Scientist: The target is a DUF309 domain-containing protein from Archaea, or possibly one domain of it: MPPSAQPLSADEEAALEEGCALFDEGKFWHAHESWEDLWNDLKRRSAASNEILLIQGLIQTAALLLHHQRKNRGGVEKQWAKLKPKLDGWTTAWGLDIATHFTVIQSYAEDAGEWTLRAEHHQLPRA

The starting binder is a nanobody of 119 residues: QVQLQESGGGLVQSGGSLRLSCAASRNLGSKYDFGWYRQAPGNQRELVASINSDGGTSYVDSVKGRFTISRDIAENTVYLQMNSLNPEDTAVYYCKGARGLRSYTLEYWGKGTQVTVSS

Predicted starting complex, target first:
Amino acid sequence: MPPSAQPLSADEEAALEEGCALFDEGKFWHAHESWEDLWNDLKRRSAASNEILLIQGLIQTAALLLHHQRKNRGGVEKQWAKLKPKLDGWTTAWGLDIATHFTVIQSYAEDAGEWTLRAEHHQLPRA
Amino acid sequence: QVQLQESGGGLVQSGGSLRLSCAASRNLGSKYDFGWYRQAPGNQRELVASINSDGGTSYVDSVKGRFTISRDIAENTVYLQMNSLNPEDTAVYYCKGARGLRSYTLEYWGKGTQVTVSS
């Protein structure tokens, strides 16, 4: 069965949504920082390990796209290797379409070296 | 992008009261600081009242005892209760939300609401 995530608290949801809005604007560094607030909150309250890994994986998708914008092949490949086991197998979580997002990020990972895709136009899929 | 929208301004007689509201377009949670600023024609925009993320408040001397800033996190709204208004309070009032303590400061301003105090 695919994993599922528990509802977020109000502050946790605010951090998630702030990061999503920044991500949609192509501000991947800032999205990364907002989602780190969520990651720290989940660790503080000892949330389920798959939820902590889920937000880590999302953070790493933002880092991957930042490296892609900078045409840093090594950075893209490193982030893909880290995020893949964290996000693979999810369907939806926290109002997000994780499976579709994972597939899109995979296409950016495969684009490393070719640099044909434009990360700043990518919208984070919603469930 | 967050939008802040002020409301509650208008024309009021000296000695009267108004309550300004600043609504955020999405849930900002508890980590933002907020402030009310005002600007009269020909003057610089000045801080009037602030409420930080831990609930601490601060006021400029000219409004202490008359104005109260408060916040409803669940409603994503910040308020300024203005009592004992006088003509010197006439200005456009702006709401500002800010979140610092990262590699950047994330800052939002409303478009302002006019407050006019007649004698």

What is the site like?

Colleague: It is a helical surface rich in acidic side chains, including target D11, E17, E18, E25, E33, E36, D37 and D41. Among them lie several alanines, along with L22, W29, H30 and R44. Numbering runs sequentially along each chain, with no antibody scheme. All structures and effects on binding here are computed estimates, not measurements. The starting nanobody, our first parent sequence, has no reliably predicted position on the target.

Scientist: Does Y to L at position 104, in the binder's CDR3 loop, reduce affinity for the target?

Colleague: Yes, predicted affinity falls. Leucine keeps a hydrophobic side chain but gives up the aromatic ring and hydroxyl. Neither version docks convincingly, so no particular contact accounts for the drop.

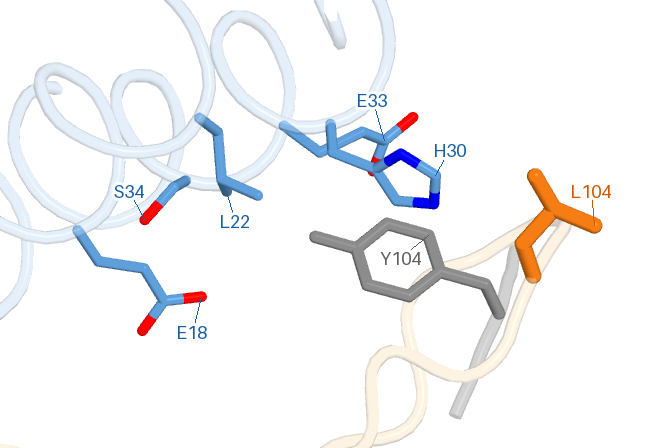
Y to L at binder position 104, with the old side chain in gray, the new one in orange and target E18, L22, H30, E33 and S34 in blue. Dashes in these pictures mark polar contacts in a single prediction; only those that persist from model to model count as bonds in the text.

Scientist: Does L to A at position 106, also in CDR3, compromise binding relative to the parent sequence?

Colleague: Yes, modelled binding suffers. Alanine trims the side chain to a methyl group, leaving less hydrophobic surface to bury, though the placement is too uncertain to confirm that as the cause.

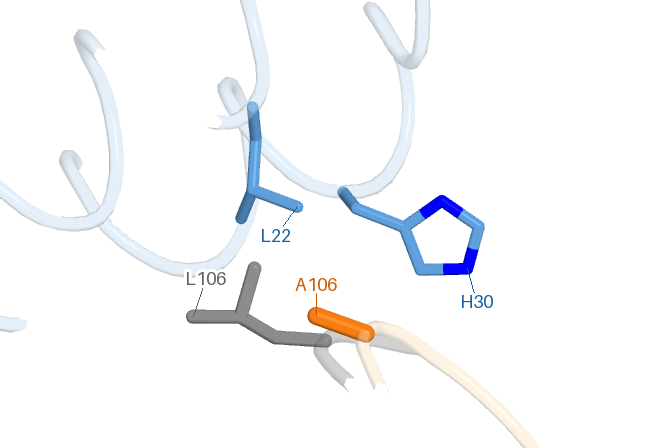
L to A at position 106 near target L22 and H30, with the old binder overlaid on the new pose.

Scientist: How do you rate Y to P at position 104?

Colleague: Most likely harmful, going by the prediction. Proline removes the aromatic ring, restricts the loop's backbone and cannot donate a backbone hydrogen bond. With the pose unresolved, these effects can't be separated.

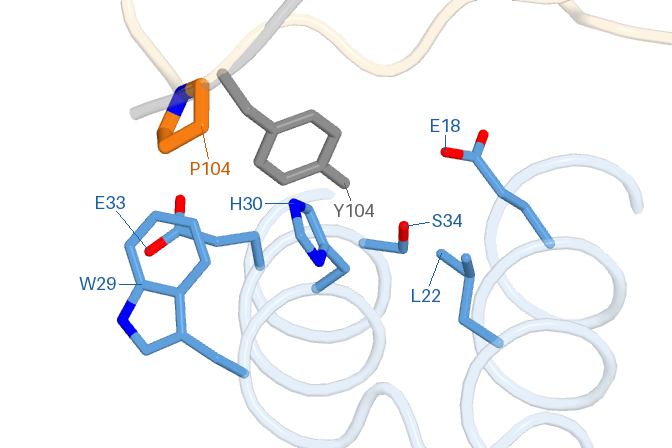
Y to P at position 104, with target E18, L22, W29, H30, E33 and S34.

Scientist: I'm curious whether G to Y at position 29, in CDR1, leaves the target bound more firmly.

Colleague: No, it is expected to bind less firmly. Glycine allows backbone turns that other residues find difficult, and a bulky tyrosine might disturb the loop. That is only an inference, since neither version has a dependable interface.

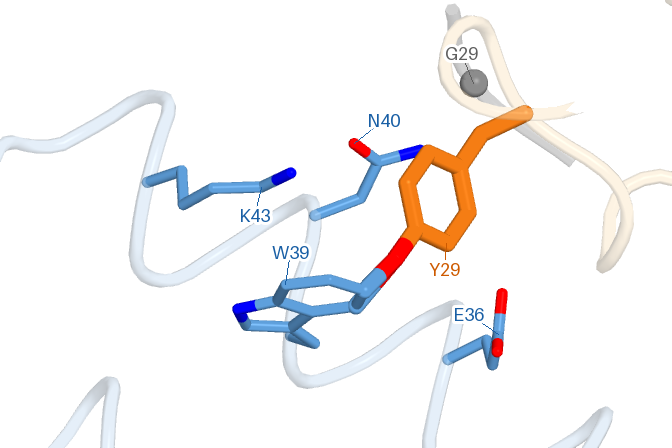
G to Y at position 29 near target E36, W39, N40 and K43, with the old binder overlaid on the new pose.

Scientist: True or false: Y to S at position 104 favors binding relative to the parent sequence.

Colleague: False; it is predicted to disfavor binding. Serine retains a hydroxyl but has none of tyrosine's broad ring surface. The binder still finds no clear position, so contacts offer no explanation.

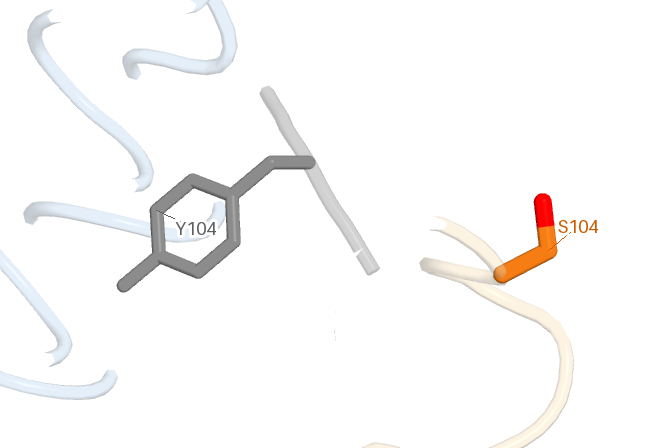
Y to S at position 104, with the old binder overlaid on the new pose and no target residue close enough to draw.

Scientist: Where does the variant with Y to R at position 104 rank against the parent sequence?

Colleague: Below it in predicted binding. A positive charge might seem suited to an acidic surface, but it yields no trustworthy pose here. Like leucine, proline and serine, arginine lacks the aromatic ring, which may be the common thread.

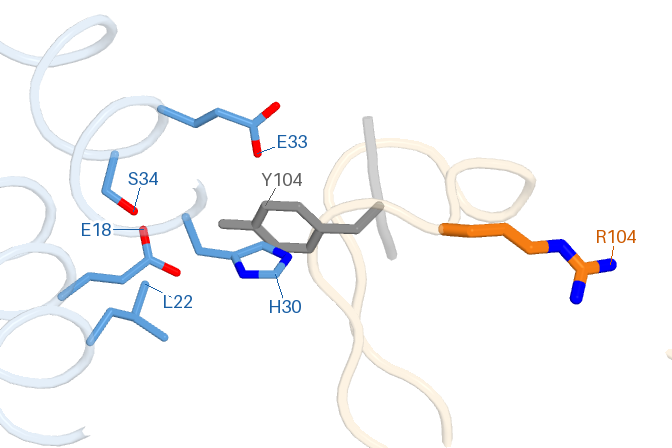
Y to R at position 104, with target E18, L22, H30, E33 and S34.

Scientist: Does G to R at position 29 lower the binder's affinity?

Colleague: Yes, the computed affinity is lower, and the docking remains uncertain. Arginine and tyrosine differ greatly in chemistry, yet both lose to glycine. This spot in CDR1 may need glycine's small size or flexibility.

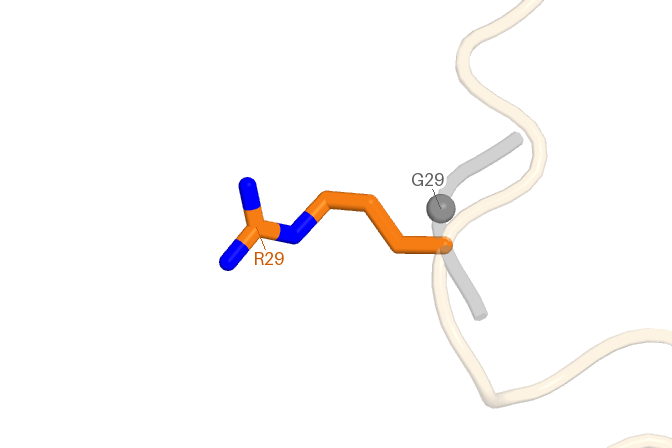
G to R at position 29, with the old binder overlaid on the new pose and no target residue within drawing range.

Scientist: Is binding compromised by R to Q at position 102, in CDR3?

Colleague: Yes, according to the prediction. Glutamine can still form hydrogen bonds, but it has no positive charge. Weaker attraction to the acidic surface is a plausible reason, although neither version is placed well enough to identify a partner.

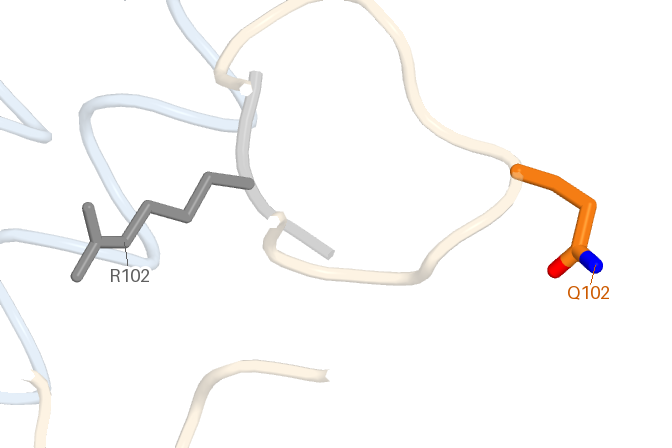
R to Q at position 102, with the old binder overlaid on the new pose and no target residue near enough to show.

Scientist: What is your assessment of L to Y at position 106?

Colleague: Probably harmful to modelled binding, again without a settled pose. Both the smaller alanine and the larger tyrosine fall short, which suggests that leucine's size and shape suit this position.

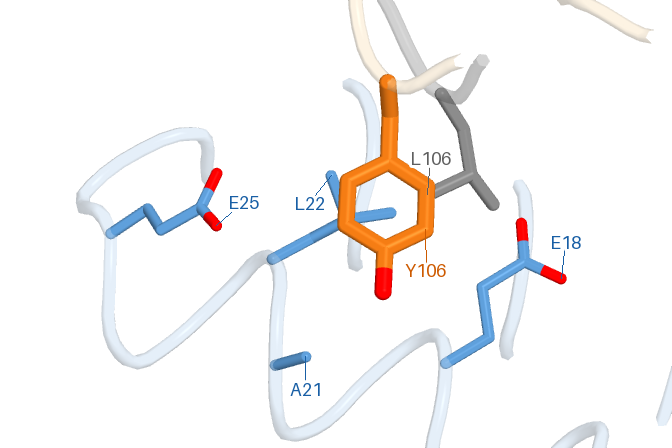
L to Y at position 106 near target E18, A21, L22 and E25, with the old binder overlaid on the new pose.

Scientist: Would L to P at position 106 hold the target more firmly than the parent sequence does?

Colleague: No, less firmly in the prediction. Proline is nonpolar, but it lacks leucine's reach and constrains the backbone. That fits a preference for leucine's shape, though there are no reliable contacts to check it against.

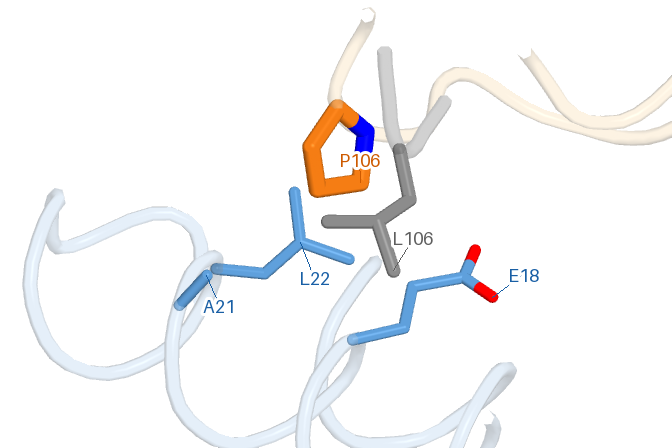
L to P at position 106 near target E18, A21 and L22, with the old binder overlaid on the new pose.

Scientist: True or false: Y to H at position 32, in CDR1, would favor binding.

Colleague: False; the expected effect is unfavorable. Histidine keeps an aromatic ring, but a smaller one, without tyrosine's far-reaching hydroxyl. The pose stays ambiguous, leaving the cause open. The parent sequence is still the starting nanobody.

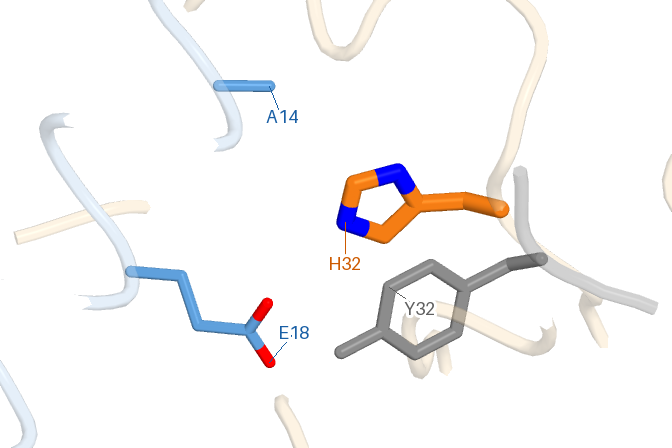
Y to H at position 32, with target A14 and E18.

Scientist: How should the variant with S to Q at position 103, in CDR3, rank against the parent sequence?

Colleague: Far above it in predicted binding. Where the serine version has no convincing placement, this one docks with the backbone of binder Q103 hydrogen-bonded to target E33. Serine has the same backbone, so the longer glutamine side chain presumably helps indirectly, perhaps by settling the loop against the helix. This variant becomes the parent sequence.

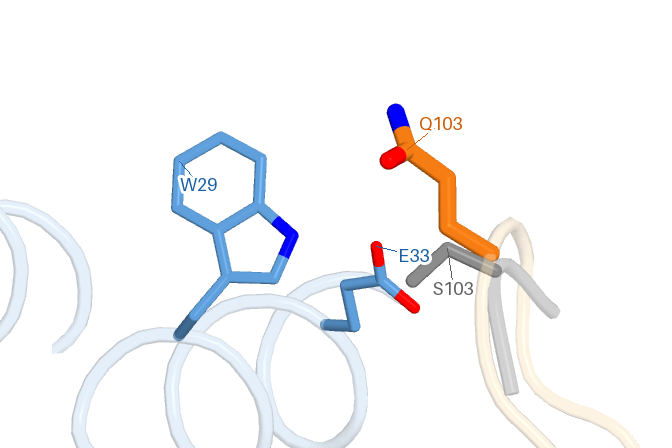
S to Q at position 103, with target W29 and E33.

Scientist: Does L to F at position 28, in CDR1, reduce affinity?

Colleague: No, it raises predicted affinity. Leucine and phenylalanine both only graze target A14, so the direct contact doesn't explain the gain. The changes lie elsewhere. Binder N27 now rests against A14 and makes a backbone hydrogen bond to target E17. Binder Q3, in the framework, gains a hydrogen bond to target E25, while the backbone of Q1 loses one to that residue. Binder R99 also loses its packing against target E18.

The larger ring may shift how CDR1 and the neighboring start of the chain sit. F28 joins Q103 in the parent sequence.

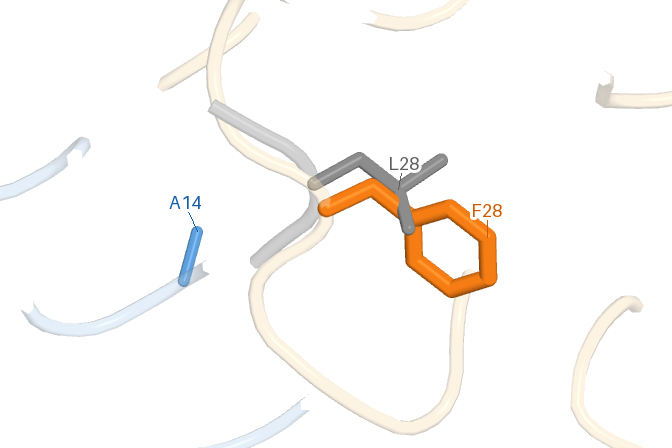
L to F at position 28, with target A14.

Scientist: Does Y to E at position 104 compromise binding relative to this parent sequence?

Colleague: Yes, predicted binding is far worse. In the parent sequence, binder Y104 lies against target W29, H30 and E33, and with glutamate the binder no longer docks reliably. The substitution removes a broad packing surface and would bring a negative charge near E33. Both probably count against it.

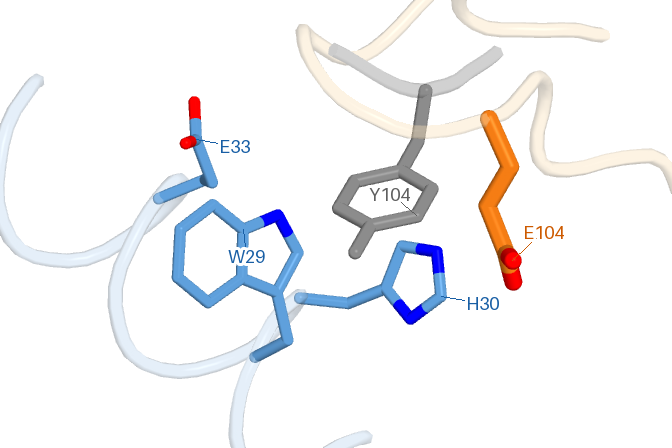
Y to E at position 104, with target W29, H30 and E33.

Scientist: How do you rate Y to L at position 104, now with F28 and Q103 in place?

Colleague: Most likely harmful, though the predicted loss is smaller than with glutamate. Leucine preserves the pose and touches the same target residues as tyrosine: W29, H30 and E33. However, neighboring binder Q103 loses a side-chain hydrogen bond to E33. Hydrophobic bulk seems enough to keep the binder in place, while the flat ring may fit better and help position its neighbor.

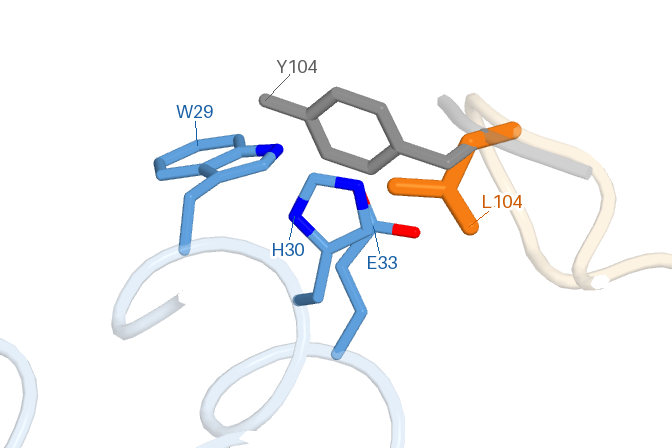
Y to L at position 104 in the binder carrying F28 and Q103, with target W29, H30 and E33.

Scientist: Does Y to N at position 104 leave the target more firmly bound?

Colleague: No, far less firmly, by the prediction. Tyrosine's packing against target W29, H30 and E33 gives way to an uncertain pose. Asparagine is uncharged, so charge repulsion isn't needed for a large loss here. The likelier shared problem with glutamate is that a small polar side chain cannot cover this patch. The parent sequence keeps Y104.

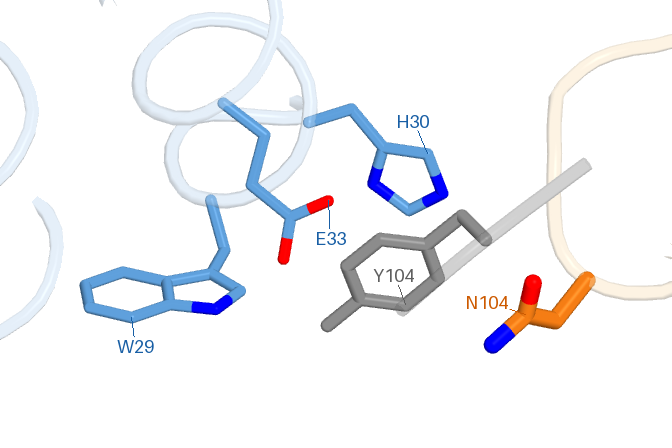
Y to N at position 104 near target W29, H30 and E33, with the variant overlaid on the earlier design's pose.

Scientist: True or false: K to R at position 31, in CDR1, favors binding.

Colleague: True, modelled binding improves. Both lysine and arginine form a salt bridge with target D41. Arginine's flat guanidinium group offers more hydrogen-bond donors and may engage the carboxylate better. There are apparent costs, as it comes close to the positive target R44, and binder L101 loses contact with target S34. The contacts alone therefore don't fully explain the gain. R31 is carried forward.

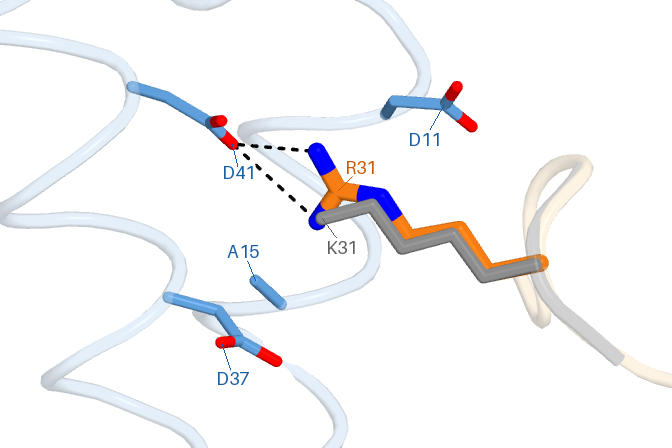
K to R at position 31, with target D11, A15, D37 and D41.

Scientist: Which design is best overall?

Colleague: The one combining S to Q at position 103, L to F at position 28 and K to R at position 31. Its predicted binding is far better than the starting nanobody's, and its interface is modelled with confidence.

Its sequence is: QVQLQESGGGLVQSGGSLRLSCAASRNFGSRYDFGWYRQAPGNQRELVASINSDGGTSYVDSVKGRFTISRDIAENTVYLQMNSLNPEDTAVYYCKGARGLRQYTLEYWGKGTQVTVSS

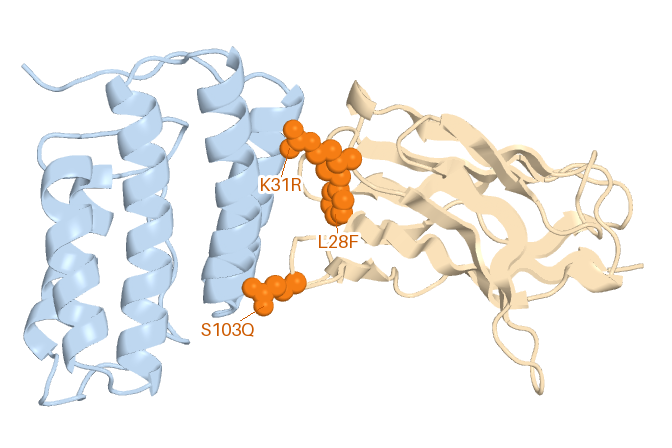
The whole final complex, with the target in pale blue, the binder in pale orange and the side chains that differ from the start as orange spheres.

Scientist: What does this target want from a binder?

Colleague: The predictions favor well-placed positive charges and hydrogen-bond donors facing its acidic residues. Binder R31 pairs with target D41, R99 with E18 and D37, and R102 with E36. Target E33 is a hub, accepting hydrogen bonds from the backbones of binder R102 and Q103 and from the Q103 side chain. Binder Y32 hydrogen-bonds to target E18, S30 to D11, N27 to E17 and the backbone of A10, and Q3 to E25.

They also favor close packing. The aromatic binder Y104 covers target W29, H30 and E33, with L101 beside it on H30 and E33. Binder L106 rests on target E18 and L22, and R26 also leans on E18. Phenylalanine is preferred to leucine at binder position 28, apparently through its effect on neighboring residues.

The clearest thing to avoid is a small polar or acidic residue at binder position 104. The predictions also discourage enlarging G29, shortening Y32, neutralizing R102 or replacing L106, although those comparisons come from a binder with no settled pose. Positive charge alone is no recipe, since arginine is disfavored at positions 29 and 104 in that same setting. In the modelled complex, it serves where it can reach a target carboxylate.